User: The target is a lipoprotein from Erwiniaceae.

Target sequence: MKKIMLLFLLILASCGSGDKLQFNLPGDANITLNSICINAKSGEILSYYLLSSSVNQYKKPLSMEDDIQKFYPNMCVFSRFEKNESYTLIYILDQKKYRVEFRVDHEGNIIKKFR

Starting nanobody, numbered sequentially: DVQLVESGGGLVQAGGSLRLSCAASGFKLSIFTMYWGRQAPGKGREWVSGIDLLEGRTAYASSVKGRFTISRDNAKNTLYLQMNNLKPEDTALYYCVKSLELSPDSGDIDDPDNYWGQGTQVTVSS

The predicted pose of the binder on its target:
Amino acid sequence: MKKIMLLFLLILASCGSGDKLQFNLPGDANITLNSICINAKSGEILSYYLLSSSVNQYKKPLSMEDDIQKFYPNMCVFSRFEKNESYTLIYILDQKKYRVEFRVDHEGNIIKKFR
Amino acid sequence: DVQLVESGGGLVQAGGSLRLSCAASGFKLSIFTMYWGRQAPGKGREWVSGIDLLEGRTAYASSVKGRFTISRDNAKNTLYLQMNNLKPEDTALYYCVKSLELSPDSGDIDDPDNYWGQGTQVTVSS
Repeated sequence: MKKIMLLFLLILASCGSGDKLQFNLPGDANITLNSICINAKSGEILSYYLLSSSVNQYKKPLSMEDDIQKFYPNMCVFSRFEKNESYTLIYILDQKKYRVEFRVDHEGNIIKKFR
Repeated sequence: DVQLVESGGGLVQAGGSLRLSCAASGFKLSIFTMYWGRQAPGKGREWVSGIDLLEGRTAYASSVKGRFTISRDNAKNTLYLQMNNLKPEDTALYYCVKSLELSPDSGDIDDPDNYWGQGTQVTVSS
């Protein structure tokens, strides 16, 4: 019984992590109500980003660019961030997949999620 | 330039199998939701299957679930549809579709943001 439960837990952990594991590295960005700007080291290349939001129930990206080559400090995504909405930015920097999550509260404060 | 080139269609008897391929160029399949769609003669376009930008989630129309399997090979930038136990009602022109949707099961095949290939014909004889 103990070995069967352990094997079951390993299977569940493997099955439940697919989409979140793809952009799991904690991102590093500066957020204003009009922009999210990715922080990077000299020489790092931004090749992809996708910004999604509860504004449209996460149905489609608010903004995205693929197959790009941007260097710091040219790594800002400009968007108007609305009160009482949540946002997710995923991006690829030097082949690594990062995620930044934040929300804007009813007063217009930006609340980052650190997980 | 974005291009989607479908292949692998043909004539097959009911109960048979076919594997469709879609070679993509001008973008990376791995970062878009991709669909297979089809259009039977005299009918509208129908969503068949989807795979999200992460290979962990797939979705199927009820008419094909259990018989068709969508997959992709990111190294070859190619999308696949394995079609088993084919039926005459599966006869259609099959299309690879690039979507901006973030879910594989939206089913909005007429979305103006979709990019369609030219299609490959599948004909299932009874």

Advisor: All structures here, and all verdicts on whether a mutation helps, hurts or leaves binding alone, are computed rather than measured.

User: What does L100I in the binder's CDR3 do?

Advisor: Predicted affinity is about the same, so the parent sequence stays. L100 only grazes target K59, K60, P61 and M64. Isoleucine packs against K60, but binder D113 loses its salt bridge to that lysine, so the changes may offset each other.

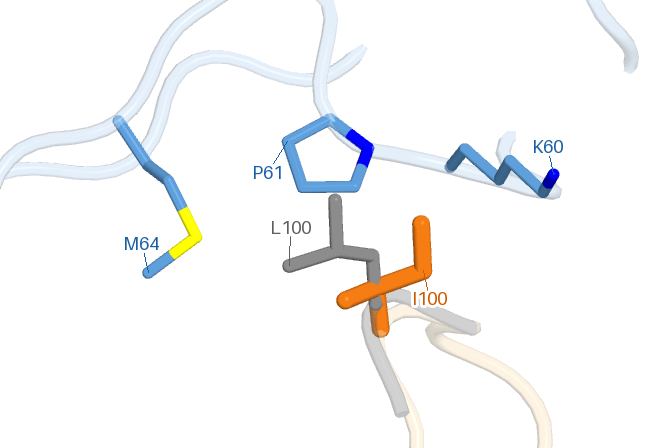
L100I beside target K60, P61 and M64, with the old side chain gray, the new one orange and target residues blue. The close-ups each come from a single predicted structure, whose polar contacts are dashed; the text follows the consensus of the predictions, so the two can differ.

User: And I31H, in CDR1?

Advisor: This mutant ranks better and becomes the parent sequence. Isoleucine rests against target Y48 and D66. Histidine keeps the Y48 packing, reaches target I92, and adds a hydrogen bond to D66 and a backbone one to Y48. A ring that both packs and hydrogen-bonds probably suits this partly polar patch.

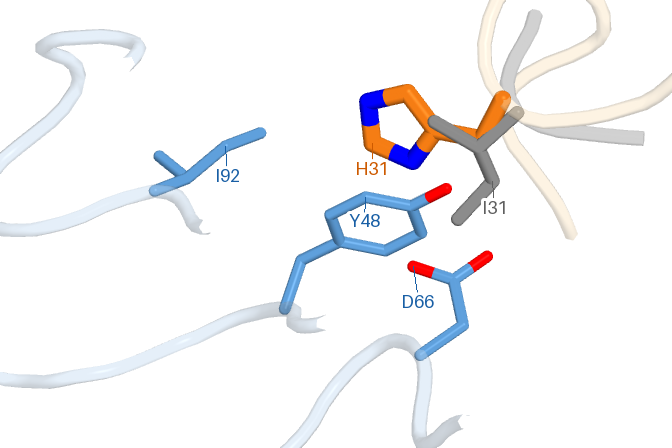
I31H with target Y48, D66 and I92.

User: What about F32N next door?

Advisor: It is predicted to diminish binding, so F32 stays. The phenyl ring lies against target M64 and D66, whereas the smaller, polar asparagine finds no lasting contact. Binder S30 also loses its backbone hydrogen bond to target Q22.

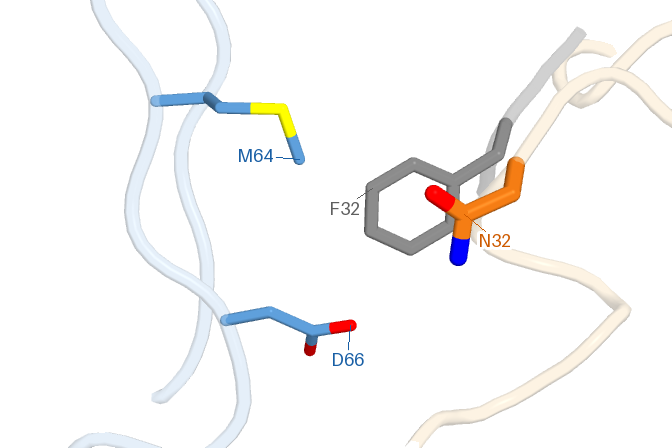
F32N with target M64 and D66.

User: How does D113L in CDR3 fare?

Advisor: The modelled interaction gets weaker, and the mutation is dropped. Aspartate forms a salt bridge with target K60, which uncharged leucine cannot make and does not replace with steady packing.

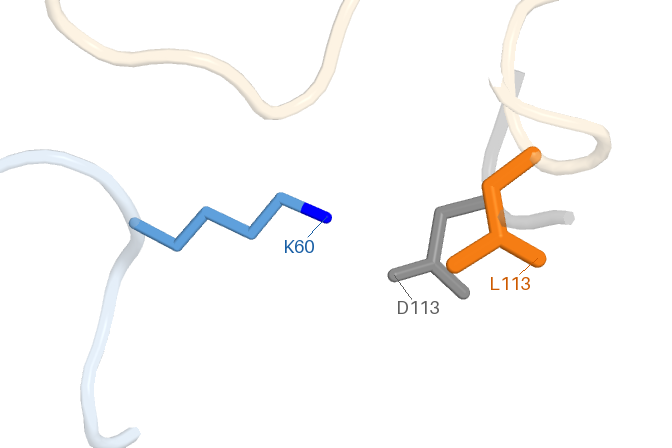
D113L with target K60.

User: What happens with L54I in CDR2?

Advisor: It ranks worse, so leucine remains. The backbone hydrogen bond with target Q22 survives, but packing against target I90 disappears. Isoleucine branches closer to the backbone, which may be a poorer shape here.

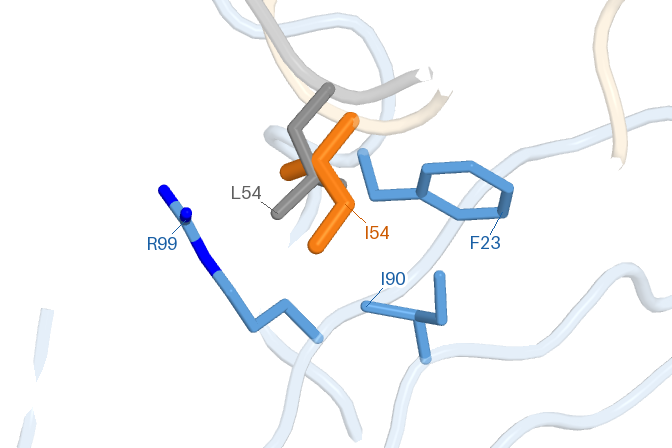
L54I with target F23, I90 and R99.

User: And the same swap one residue earlier, L53I?

Advisor: Predicted affinity increases, and I53 joins the parent sequence. The position trades a backbone hydrogen bond to target Q22 for packing against target I90, while binder E55 gains a salt bridge with target R115. Binder L54 loses its bond to Q22, and binder E55 and E101 stop packing against target L21 and K59, respectively. The benefit may come from the loop resettling as a whole.

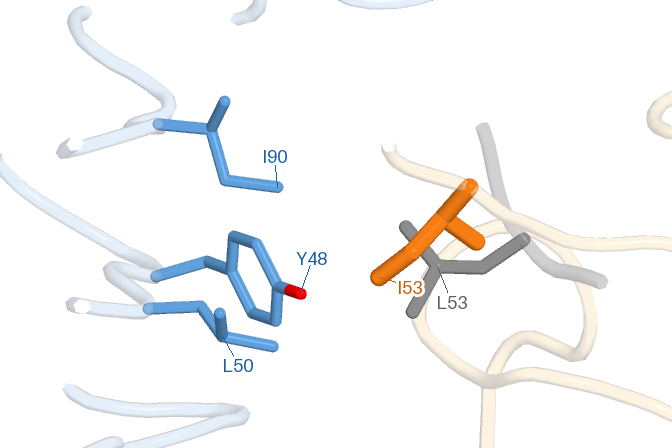
L53I with target Y48, L50 and I90.

User: What does D52Y do in that loop?

Advisor: It is predicted to boost binding and is carried forward. Both residues merely brush target D19, so direct contact does not explain it. The effect may be indirect: binder I53 moves from target I90 to F23, and binder L54 gains packing against target Y58 and T88.

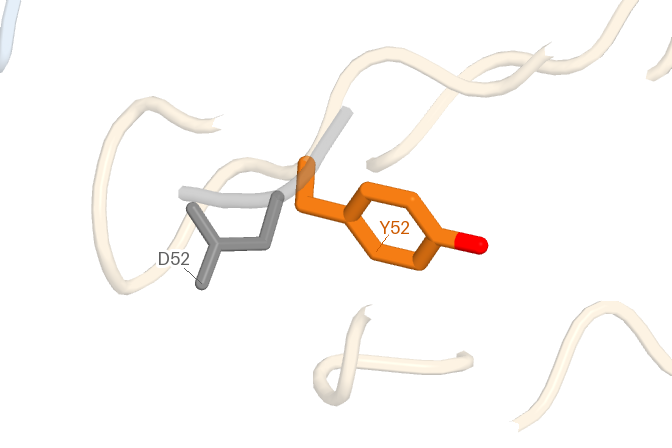
D52Y, with no target residue near enough to draw.

User: How about L100E in CDR3?

Advisor: This mutant ranks worse and is set aside. Glutamate packs against target M64, which leucine only skims, so the contacts do not account for the decline. Placing a charge beside nonpolar methionine may be costly.

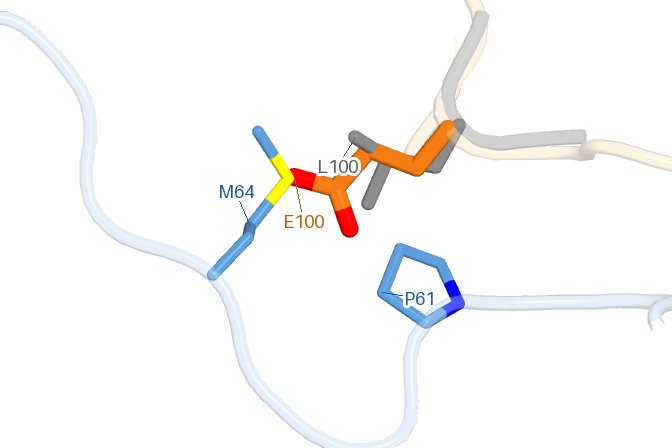
L100E with target P61 and M64.

User: And L100G?

Advisor: Predicted affinity decreases sharply, so L100 stays. Glycine retains faint contact with target K60 and P61, and binder L102 gains packing against target Y58. However, binder L54 leaves target Y58 and T88, and binder E55 loses target R99, its salt-bridge partner in this parent sequence. Removing the side chain may loosen CDR3 and disturb CDR2 in turn.

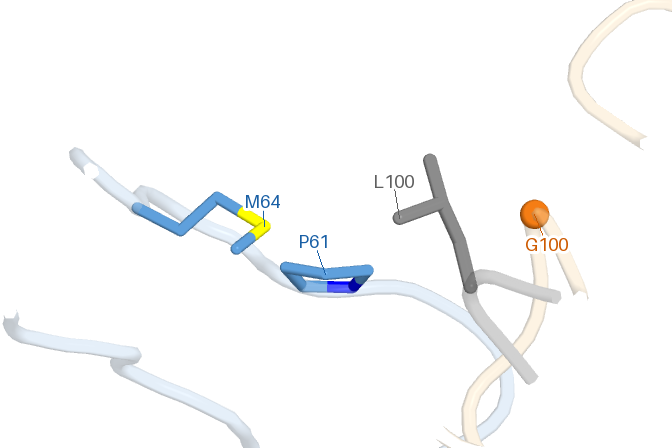
L100G with target P61 and M64.

User: What comes of Y52P in CDR2?

Advisor: The modelled interaction gets much weaker, and tyrosine is retained. The slight contact with target D19 goes, as do binder L54's packing against target Y58 and T88 and binder S30's bond to target Q22. Proline's constrained backbone probably distorts the loop.

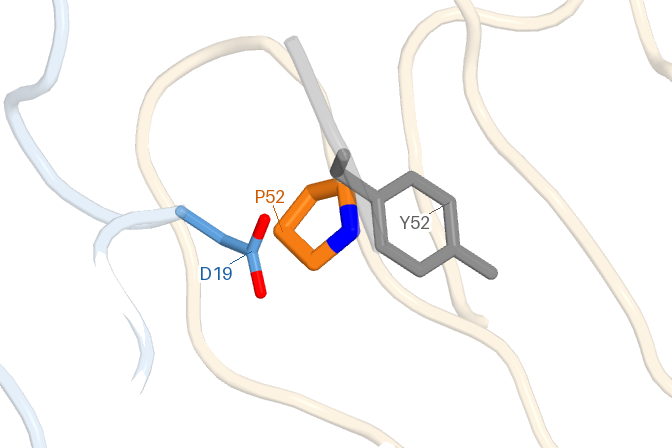
Y52P with target D19.

User: What about E55I, also in CDR2?

Advisor: It is predicted to diminish binding and is not kept. Glutamate pairs with target R99, whereas isoleucine just grazes target L21, and binder S30 loses its bond to target Q22. The salt bridge seems to be worth more than relief from the like charge of nearby target E101.

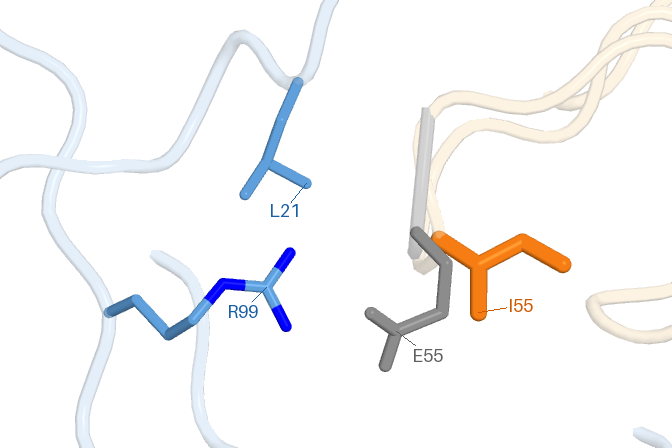
E55I with target L21 and R99.

User: How does L54F do?

Advisor: It ranks far worse, leaving the parent sequence unchanged. Leucine packs against target Y58 and T88, with a backbone hydrogen bond to target R99. With phenylalanine the pose shifts, and the residue instead meets target Q22, F23 and Y48. Binder K28 and E55 gain bonds to target D66 and G18, but binder S30 loses its bond to Q22, and binder H31 loses its Y48 backbone bond and its packing against target I92. The larger ring apparently cannot fit without unseating CDR1.

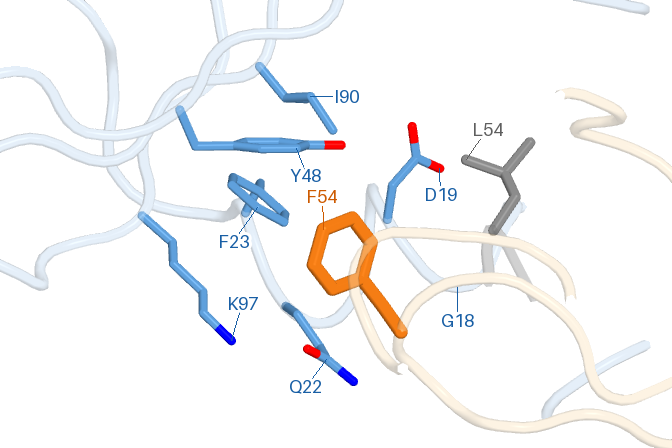
L54F, with the old binder laid onto the new pose, beside target G18, D19, Q22, F23, Y48, I90 and K97.

User: And G56S, further along CDR2?

Advisor: Predicted affinity decreases greatly, so glycine stays. G56 lightly touches target D19, K20 and L21. Serine packs against L21 and hydrogen-bonds to the target Q22 backbone, but binder S30, I51 and E55 lose their respective interactions with target Q22, D19 and R99. The loop may need glycine's small size or backbone freedom.

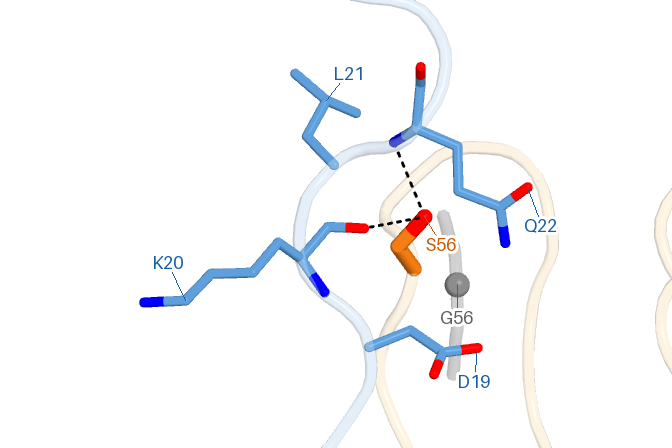
G56S with target D19, K20, L21 and Q22.

User: What is the effect of L100A in CDR3?

Advisor: The modelled interaction gets weaker, and alanine is not adopted. Like leucine, it skims target K59, K60 and P61, though it no longer reaches M64. So small a difference explains little, and leucine's bulk may instead support its own loop.

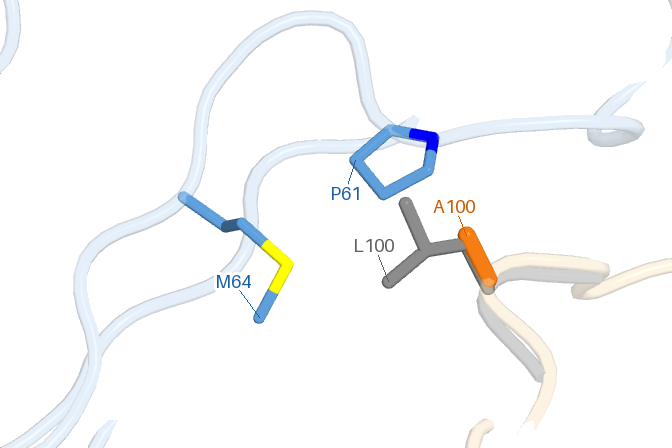
L100A with target P61 and M64.

User: And F32S in CDR1?

Advisor: It is predicted to diminish binding severely, so F32 remains. Serine loses the packing against target M64 and D66 and offers nothing stable in return. Together with F32N, this suggests that small polar residues cannot stand in for the ring.

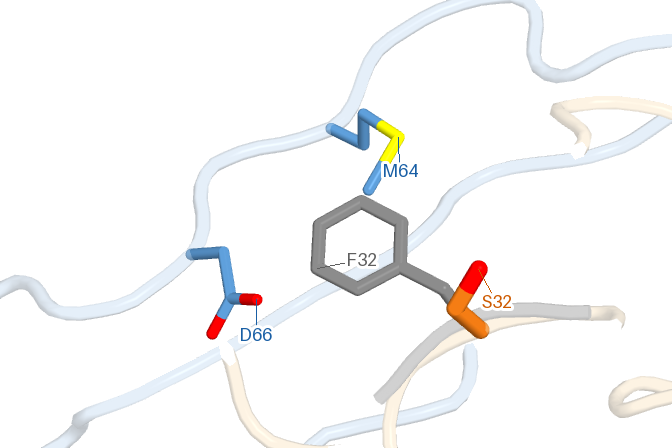
F32S with target M64 and D66.

User: How does L100S compare with the parent sequence?

Advisor: It ranks worse and is discarded. Of leucine's light contacts, serine keeps only target K60 and P61. Binder E101 gains packing against K60, and binder D108 a salt bridge with target K59, while binder E55 parts from both target R99 and target E101. Again, losing nonpolar bulk here seems to unsettle the loops.

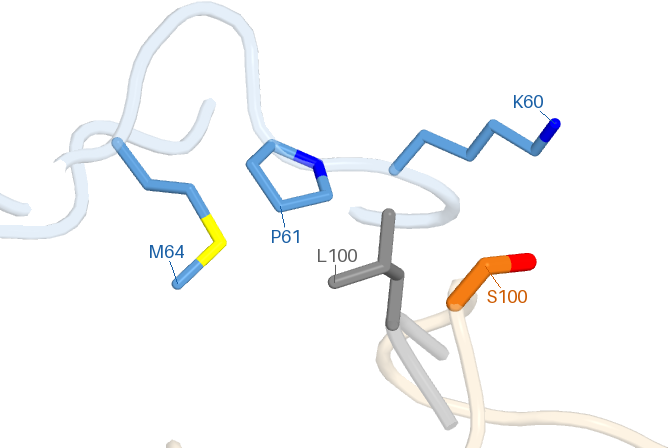
L100S with target K60, P61 and M64.

User: What about H31I, restoring the starting residue in CDR1?

Advisor: Predicted affinity decreases, so histidine stays. Isoleucine packs against target F23 and Y48 and keeps the backbone bond to Y48, but gives up target I92 and D66. Binder S30 also loses its bond to target Q22. Both directions of this swap suggest that histidine's hydrogen bond to D66 and its reach to I92 matter.

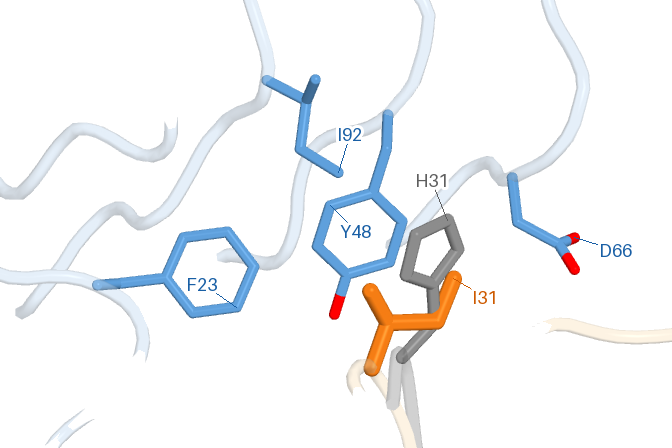
H31I with target F23, Y48, D66 and I92.

User: Which design is best overall?

Advisor: The one carrying I31H, D52Y and L53I. It ranks far better than the start, and its interface is predicted with confidence.

Its sequence: DVQLVESGGGLVQAGGSLRLSCAASGFKLSHFTMYWGRQAPGKGREWVSGIYILEGRTAYASSVKGRFTISRDNAKNTLYLQMNNLKPEDTALYYCVKSLELSPDSGDIDDPDNYWGQGTQVTVSS

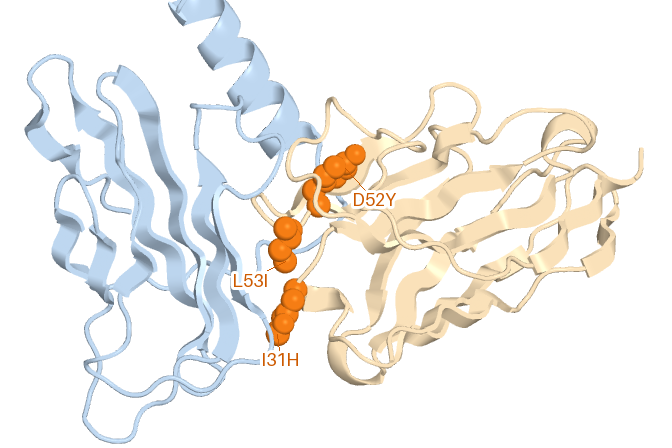
The final complex, with the target pale blue, the binder pale orange and the side chains from I31H, D52Y and L53I as orange spheres.

User: So what does this target want from a binder?

Advisor: The predictions favor contact through all three loops. In CDR1, they favor histidine at 31, packing against target Y48 and I92 while hydrogen-bonding to D66, and a large nonpolar ring at 32 over target M64 and D66.

In CDR2, shape appears decisive: isoleucine at 53 against target F23, leucine at 54 against target Y58 and T88, and glycine at 56. Tyrosine at 52 seems to help indirectly. In CDR3, a bulky aliphatic residue, leucine or isoleucine, is preferred at 100 despite little direct contact. Acidic side chains are favored at 55 and 113, opposite target R99 and K60.

The model also sets binder L102 against target L50 and K59 to P61, and pairs binder D111 with target K60 and framework R72 with target D19, though no mutant tests these positions.

The predictions argue against small polar residues at 32, proline at 52, isoleucine or phenylalanine at 54, serine at 56, small or acidic residues at 100, and hydrophobic replacements for the acids at 55 and 113.